An arginine on a strand of the target, a methionine–tRNA ligase from Bacteria candidate phyla, lies between two helices of a 72-residue minibinder.

Target sequence: MEFKPEITLKDFEKLDIRVATVLEASVVEGSDKLIRLVFDLGNGVKRQILTGMAKWYSPLDCIGKQTLILANLAPRKMMGLFSEGMLLSVGSDNNSKPILILLEDKVENGEEVH

Starting binder: MSEEYKRKMEELKRRVEELAEKAKTEDEADDAGYQAWEYGSDNAGDAAMKTWYLSLQYDVFDKLLEKLKKAQ

This is the structural model for those sequences.
Amino acid sequence: MEFKPEITLKDFEKLDIRVATVLEASVVEGSDKLIRLVFDLGNGVKRQILTGMAKWYSPLDCIGKQTLILANLAPRKMMGLFSEGMLLSVGSDNNSKPILILLEDKVENGEEVH
Amino acid sequence: MSEEYKRKMEELKRRVEELAEKAKTEDEADDAGYQAWEYGSDNAGDAAMKTWYLSLQYDVFDKLLEKLKKAQ
Repeated sequence: MEFKPEITLKDFEKLDIRVATVLEASVVEGSDKLIRLVFDLGNGVKRQILTGMAKWYSPLDCIGKQTLILANLAPRKMMGLFSEGMLLSVGSDNNSKPILILLEDKVENGEEVH
Repeated sequence: MSEEYKRKMEELKRRVEELAEKAKTEDEADDAGYQAWEYGSDNAGDAAMKTWYLSLQYDVFDKLLEKLKKAQ
């Protein structure tokens, strides 16, 4: 196992990682790999994120889960839709199901990871 | 890092370069970006390679899109 190069706390501060709950989920027309998720970040703030989990998860599997997103990734257009962040997950190889990072207890949406 | 791991990384990089080279408009770059993303989903060997590849192709296509936008 090789760790990535060292960073400073200033580098970590650049990342805006937030708690969010999946409010809506749907298939992406034309893609057998993408799931469209709409996250609730609290206070009326929402983020649409496209994630490559369709091989292992249905949209219904995702709804209601509270997880972590990177909220300050520049938007990316995919299949005519904008992805406004990135869902954090754990994977071991390219044929393994990505494992969602779920919180031990419920917290308010929009809480920052520190 | 094994030679096979390095060869897979070079294969993935080459695919990104090929897709980026063909894209001449913003719409073509968006389509090529999705194709690059999809290729990584099928071909990256582990989570570390997936993360590296995601970063690589995002950087390439973000720069390409910026360049095409300014050329108009």

This arginine is target R76. Binder helix 2 also covers target K33, L34 and M78. Each trial mutates the binder's parent sequence, the best design so far. All structures and effects come from comparing computer predictions, and none is measured.

## Trial 1: G33F, L65Y

Against the starting sequence, G33F with L65Y is predicted to make a better binder. In helix 2, glycine's backbone hydrogen bond to target R76 gives way to a ring resting against R76 and M78, plausibly burying more nonpolar surface. Position 65 in helix 3 has no consistent contact with either side chain. Both mutations are carried forward.

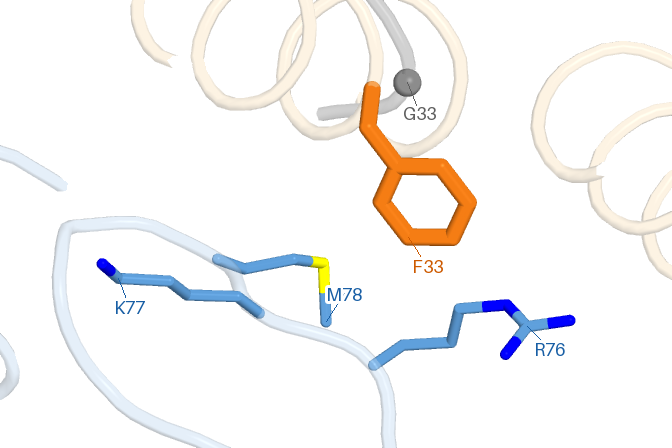
G33F beside target R76, K77 and M78, with the old side chain gray, the new one orange and target residues blue. Dashes in these pictures mark polar contacts in a single prediction; the text goes by what most predictions agree on, which may be fewer bonds.

## Trial 2: A48R

A48R is favorable for predicted binding. Alanine in helix 3 has no lasting target contact, whereas arginine hydrogen bonds to the backbone of target E2. Its reach and donor groups probably supply the gain, and it joins the parent sequence.

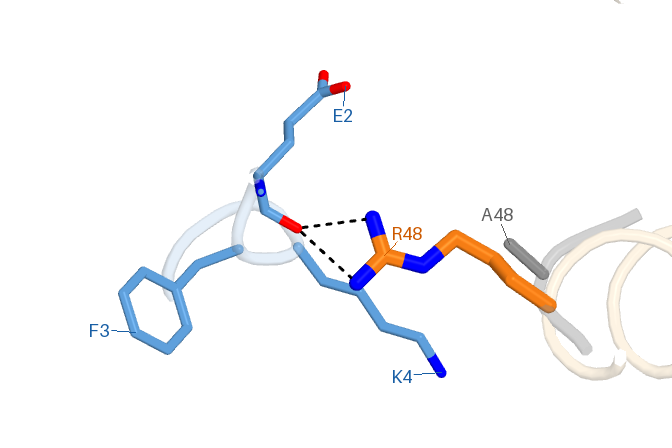
A48R with target E2, F3 and K4.

## Trial 3: A47S

The A47S variant is expected to bind about as strongly as the parent sequence. Both side chains, in helix 3, only graze the target loop around S92 and D93, and the hydroxyl gains no hydrogen bond. Alanine stays.

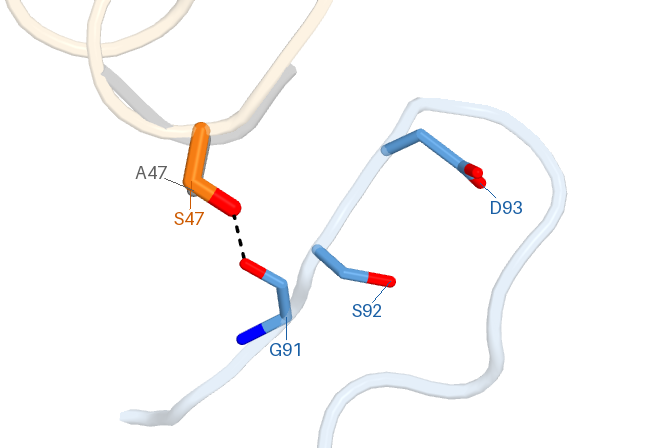
A47S with target G91, S92 and D93.

## Trial 4: A44T, D62E

The reading on A44T with D62E is a gain in predicted affinity. Loop position 44 keeps its backbone hydrogen bond to target N94, while position 62 in helix 3 trades a salt bridge with target R76 for a glancing contact. These contacts do not explain the gain. Both mutations are kept.

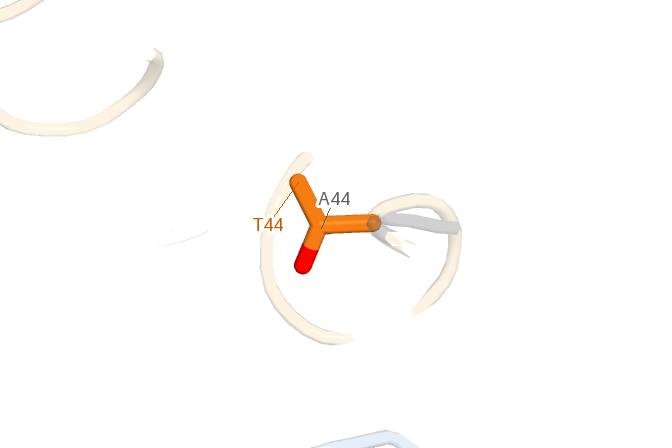
A44T, with no target residue near enough to be drawn.

## Trial 5: D30W, Y34I

D30W with Y34I is predicted to make a far poorer binder. In the parent's helix 2, D30 lies against target K77, and Y34 hydrogen bonds to target S31 while covering L34, M78 and M79. The variant cannot be placed reliably, so its contacts are unknown, although isoleucine lacks both the ring and the hydroxyl.

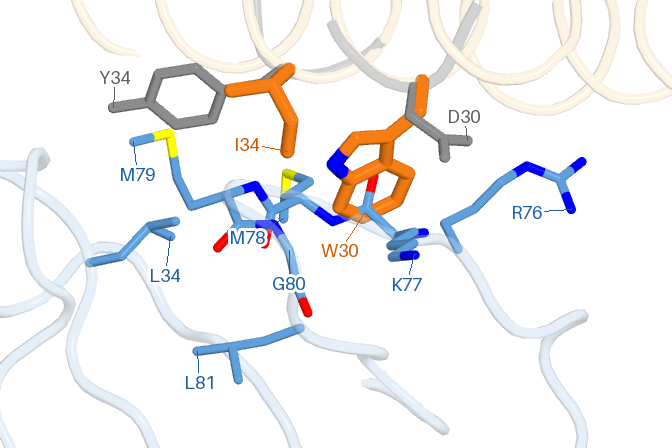
D30W and Y34I laid onto the parent pose, near target L34, R76, K77, M78 and M79.

## Trial 6: F33W, E62D

F33W with E62D is unfavorable for modelled binding. Tryptophan still meets target R76 and M78, and aspartate restores the R76 salt bridge. Binder Y58 loses its backbone hydrogen bond with R76 and gains a bond to the target A74 backbone, suggesting a local shift.

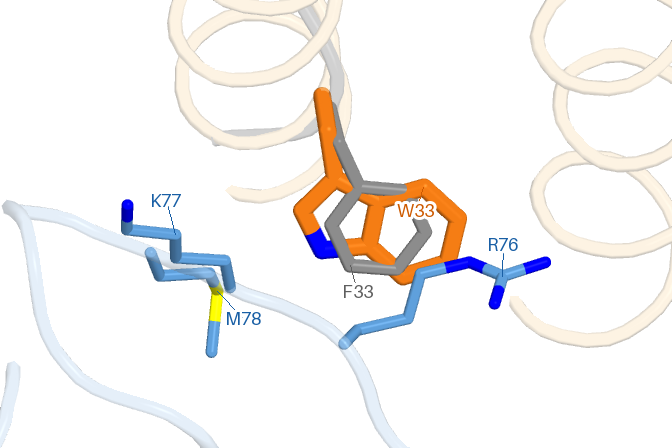
F33W with target R76, K77 and M78.

## Trial 7: F33Y, D42N

The F33Y, D42N variant is expected to bind much less strongly. Tyrosine keeps phenylalanine's partners. Neutral N42 in helix 2 reduces a salt bridge with target K33 to a hydrogen bond and loses the backbone bond to target N94. Binder E38 also loses its bridge, so weaker charge pairing with K33 may contribute.

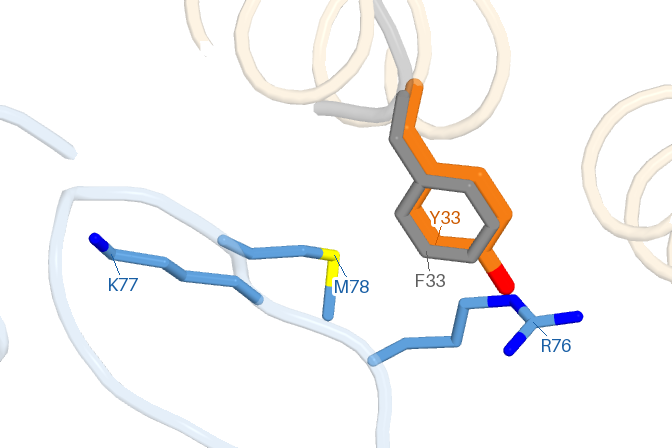
F33Y with target R76, K77 and M78.

## Trial 8: Y58L

Y58L reads as a loss in predicted affinity. Leucine in helix 3 still touches target R76 but gives up tyrosine's contact with target L73 and the backbone bond with R76. Binder Y34, E38 and T44 also lose contacts, though D30 gains a salt bridge with target K77. The larger ring may help seat the whole binder.

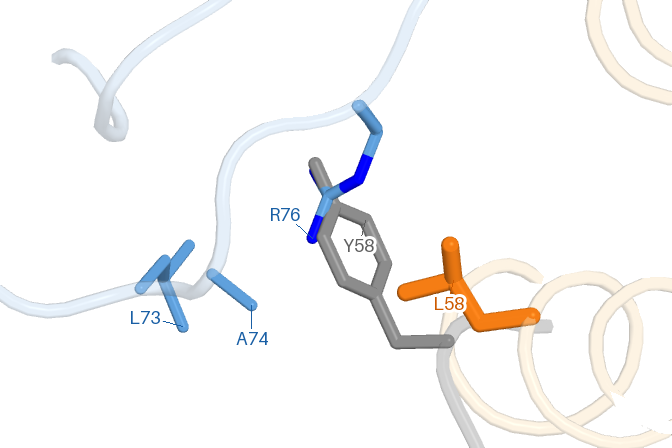
Y58L with target L73, A74 and R76.

## Trial 9: T51F, E62I

Relative to the parent sequence, T51F with E62I is predicted to make a much worse binder. Position 51 in helix 3 loses a faint contact with target K4, and isoleucine, like glutamate, only brushes target R76. Binder Y58 loses its backbone bond with R76, but these small changes hardly explain so large a drop.

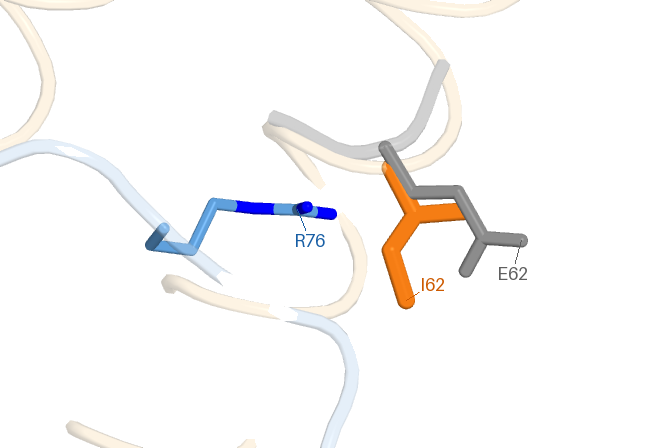
E62I with target R76.

## Trial 10: W37V, T51L

W37V with T51L is strongly unfavorable in the prediction, and no dependable pose emerges. The parent's W37, in helix 2, spans target K33, L34, G52 and M78, whereas T51 is peripheral. Valine probably cannot fill that space, although its effect is not isolated.

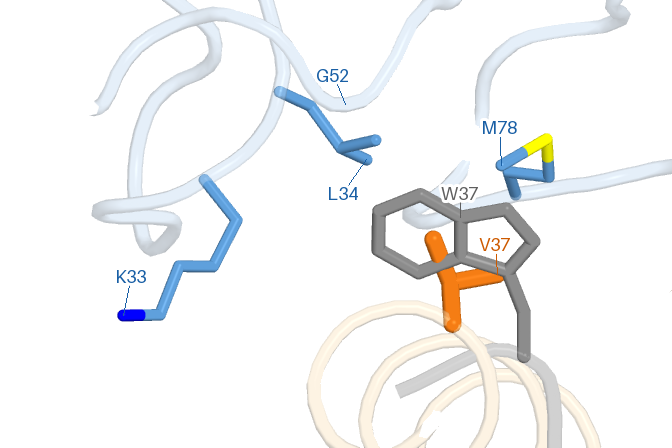
W37V with target K33, L34, G52 and M78.

## Trial 11: Y34W

The Y34W variant is predicted to bind far less strongly. Tryptophan still covers target L34, M78 and M79, but the hydrogen bond to target S31 disappears, as does binder D42's backbone bond to target N94. The position seems to need tyrosine's particular shape and hydroxyl.

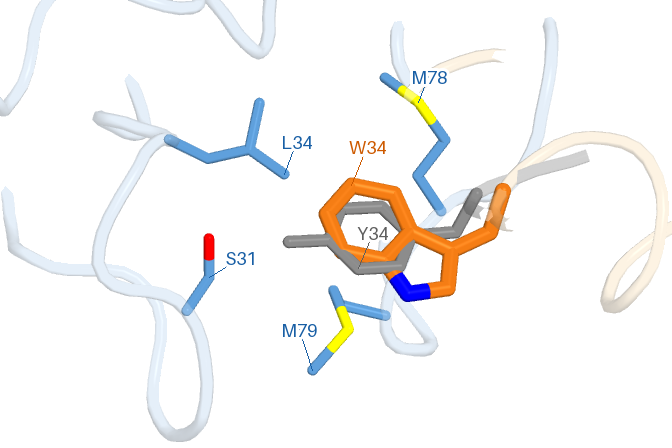
Y34W with target S31, L34, M78 and M79.

## Trial 12: F33G, R48Q

The reading on F33G with R48Q is a large loss in computed affinity. Glycine regains its backbone bond to target R76 but gives up the ring's packing, and glutamine loses the bond to target E2. Binder Q57 bonds to R76 while Y58 stops doing so. Both mutations remove features of earlier gains, and either may contribute.

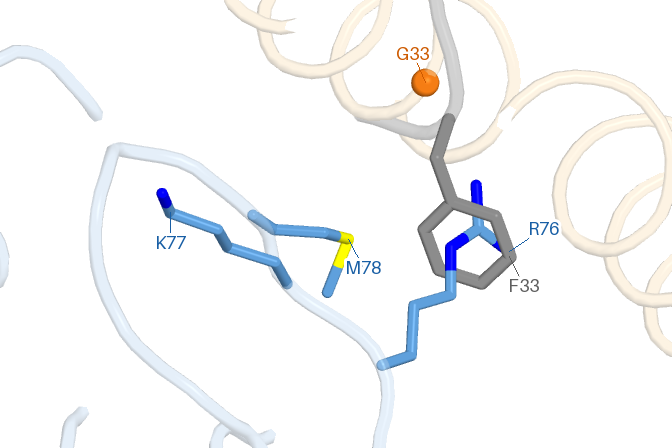
F33G with target R76, K77 and M78.

## Trial 13: W37Y, D42T

W37Y with D42T is predicted to leave a far weaker binder, whose placement is uncertain. The pair shrinks the ring lying against target K33, L34, G52 and M78 and removes a charge paired with K33, plausibly weakening helix 2's hold on that loop.

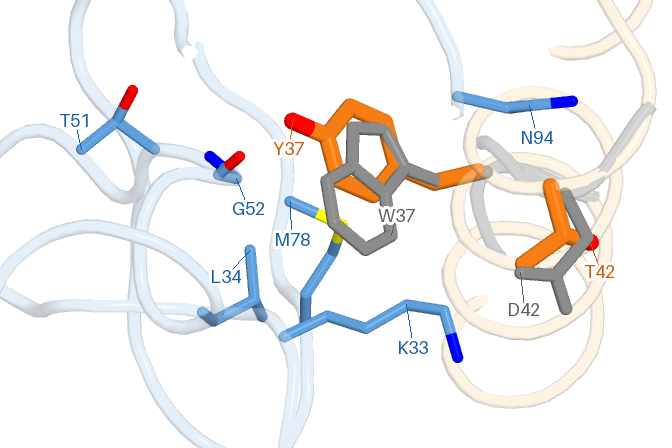
W37Y and D42T laid onto the parent pose, near target K33, L34, G52, M78 and N94.

## Trial 14: N43T, R48N

N43T with R48N is unfavorable for predicted binding. Position 43, at the end of helix 2, skims target N94 before and after. Asparagine at 48 loses the bond to target E2, probably because it is too short.

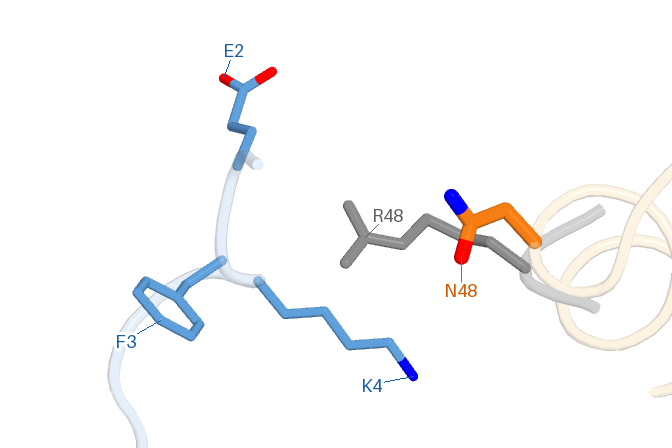
R48N with target E2, F3 and K4.

## Trial 15: E38V, D46E

The E38V, D46E variant is expected to bind about as well as the parent sequence, which is retained. Valine still lies against target K33, shedding both a salt bridge with it and a like-charge approach to target D32, effects that may cancel. Loop position 46 remains marginal to target S92 and D93.

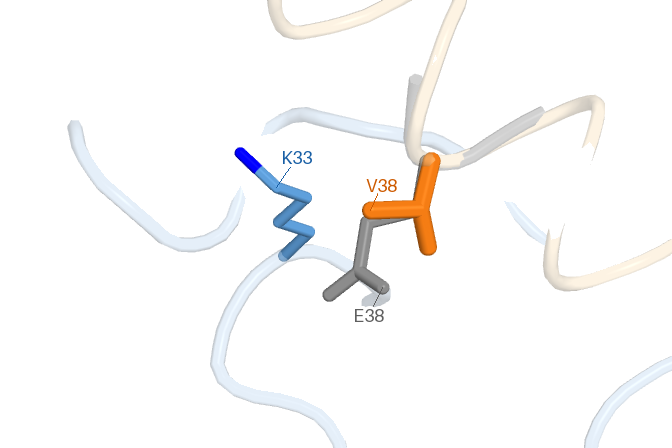
E38V with target K33.

## Trial 16: F33L, R48F

F33L with R48F reads as a large drop in modelled affinity. Leucine still meets target R76 and M78, but phenylalanine cannot donate the hydrogen bond to target E2. Binder E38 and S41 also lose interactions with target K33, and T44 with target N94, suggesting a wider shift.

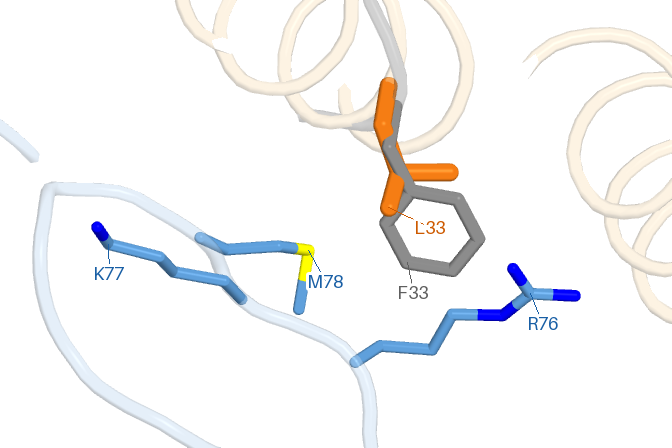
F33L with target R76, K77 and M78.

## Trial 17: R48W

Against the parent sequence, R48W is predicted to make a poorer binder. Tryptophan only grazes target K4, and the bond to the target E2 backbone is gone. Bulk apparently cannot replace a long, flexible donor.

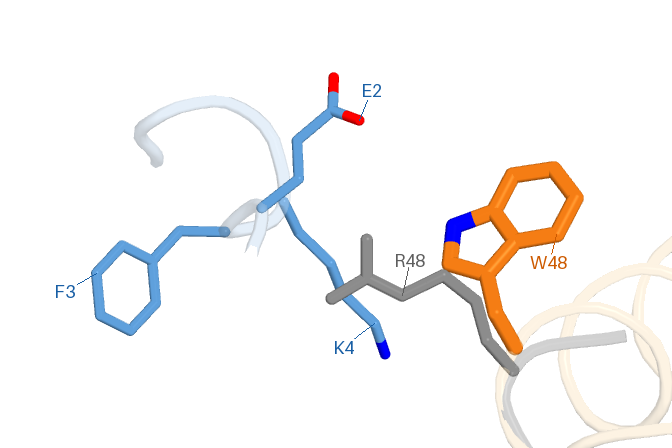
R48W with target E2, F3 and K4.

## Trial 18: F33W, R48Q

F33W with R48Q is highly unfavorable for computed binding. Tryptophan keeps contact with target R76 and M78, while glutamine misses target E2. As in trial 6, binder Y58 loses its backbone bond with R76, hinting that the larger ring disturbs this region.

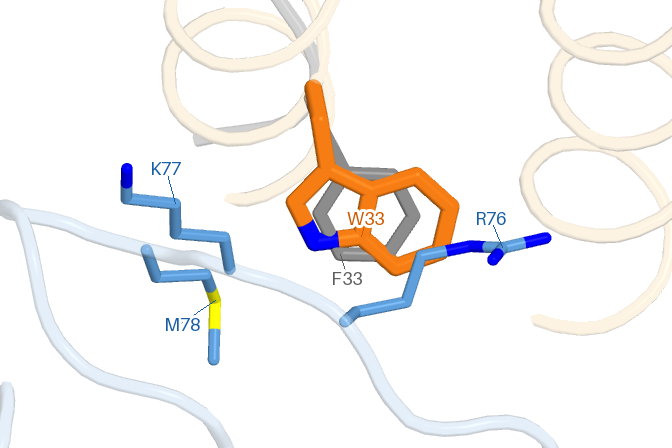
F33W with target R76, K77 and M78.

## Trial 19: A47S, D59E

The A47S, D59E variant is predicted to bind about as strongly as the parent sequence, and is not adopted. Position 47 still just brushes target S92, and neither acid at position 59 in helix 3 engages the target consistently.

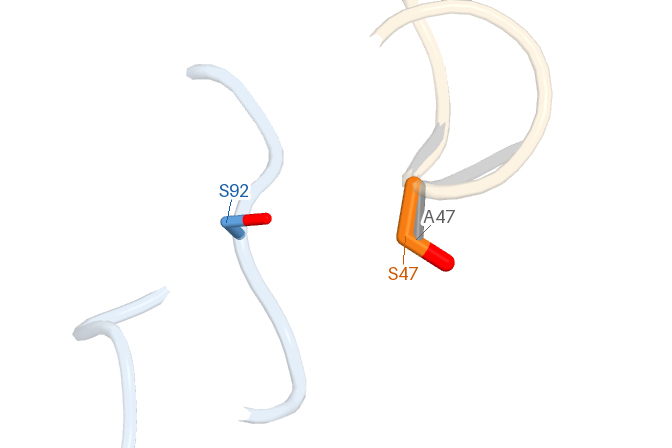
A47S with target S92.

## Final design

The best design comes from trial 4 and carries G33F, A44T, A48R, D62E and L65Y. It is predicted to bind far better than the start, with a confidently modelled interface in which Y65 also rests against target R76.

Final sequence: MSEEYKRKMEELKRRVEELAEKAKTEDEADDAFYQAWEYGSDNTGDARMKTWYLSLQYDVFEKLYEKLKKAQ

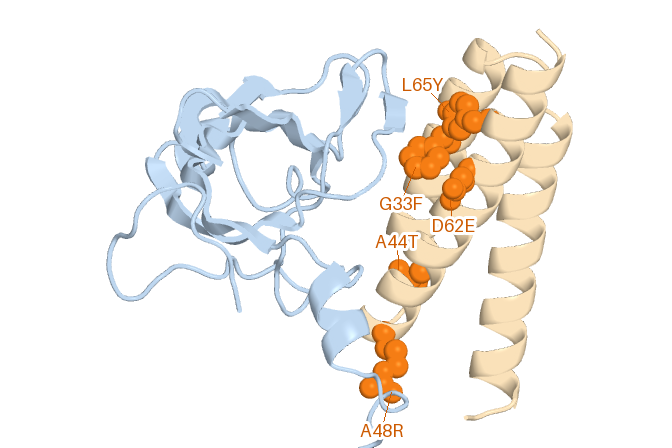
The final complex, with the target pale blue, the binder pale orange and side chains that differ from the start as orange spheres.

The predictions favor aromatic side chains of specific sizes over target L34, R76 and M78. Single mutations support binder Y34, which also hydrogen bonds to target S31, and Y58, which reaches target L73. Phenylalanine at 33 and tryptophan at 37 also appear preferred, although their alternatives come only in paired mutations.

Around this core, the predictions favor arginine at binder position 48 to reach the target E2 backbone and, less certainly, aspartate at 42 to pair with target K33. Binder positions 38, 46, 47 and 59 tolerate the substitutions tried, and a salt bridge from position 62 to target R76 appears unnecessary. The changes to avoid are resizing the core rings and placing a short or aromatic side chain at 48.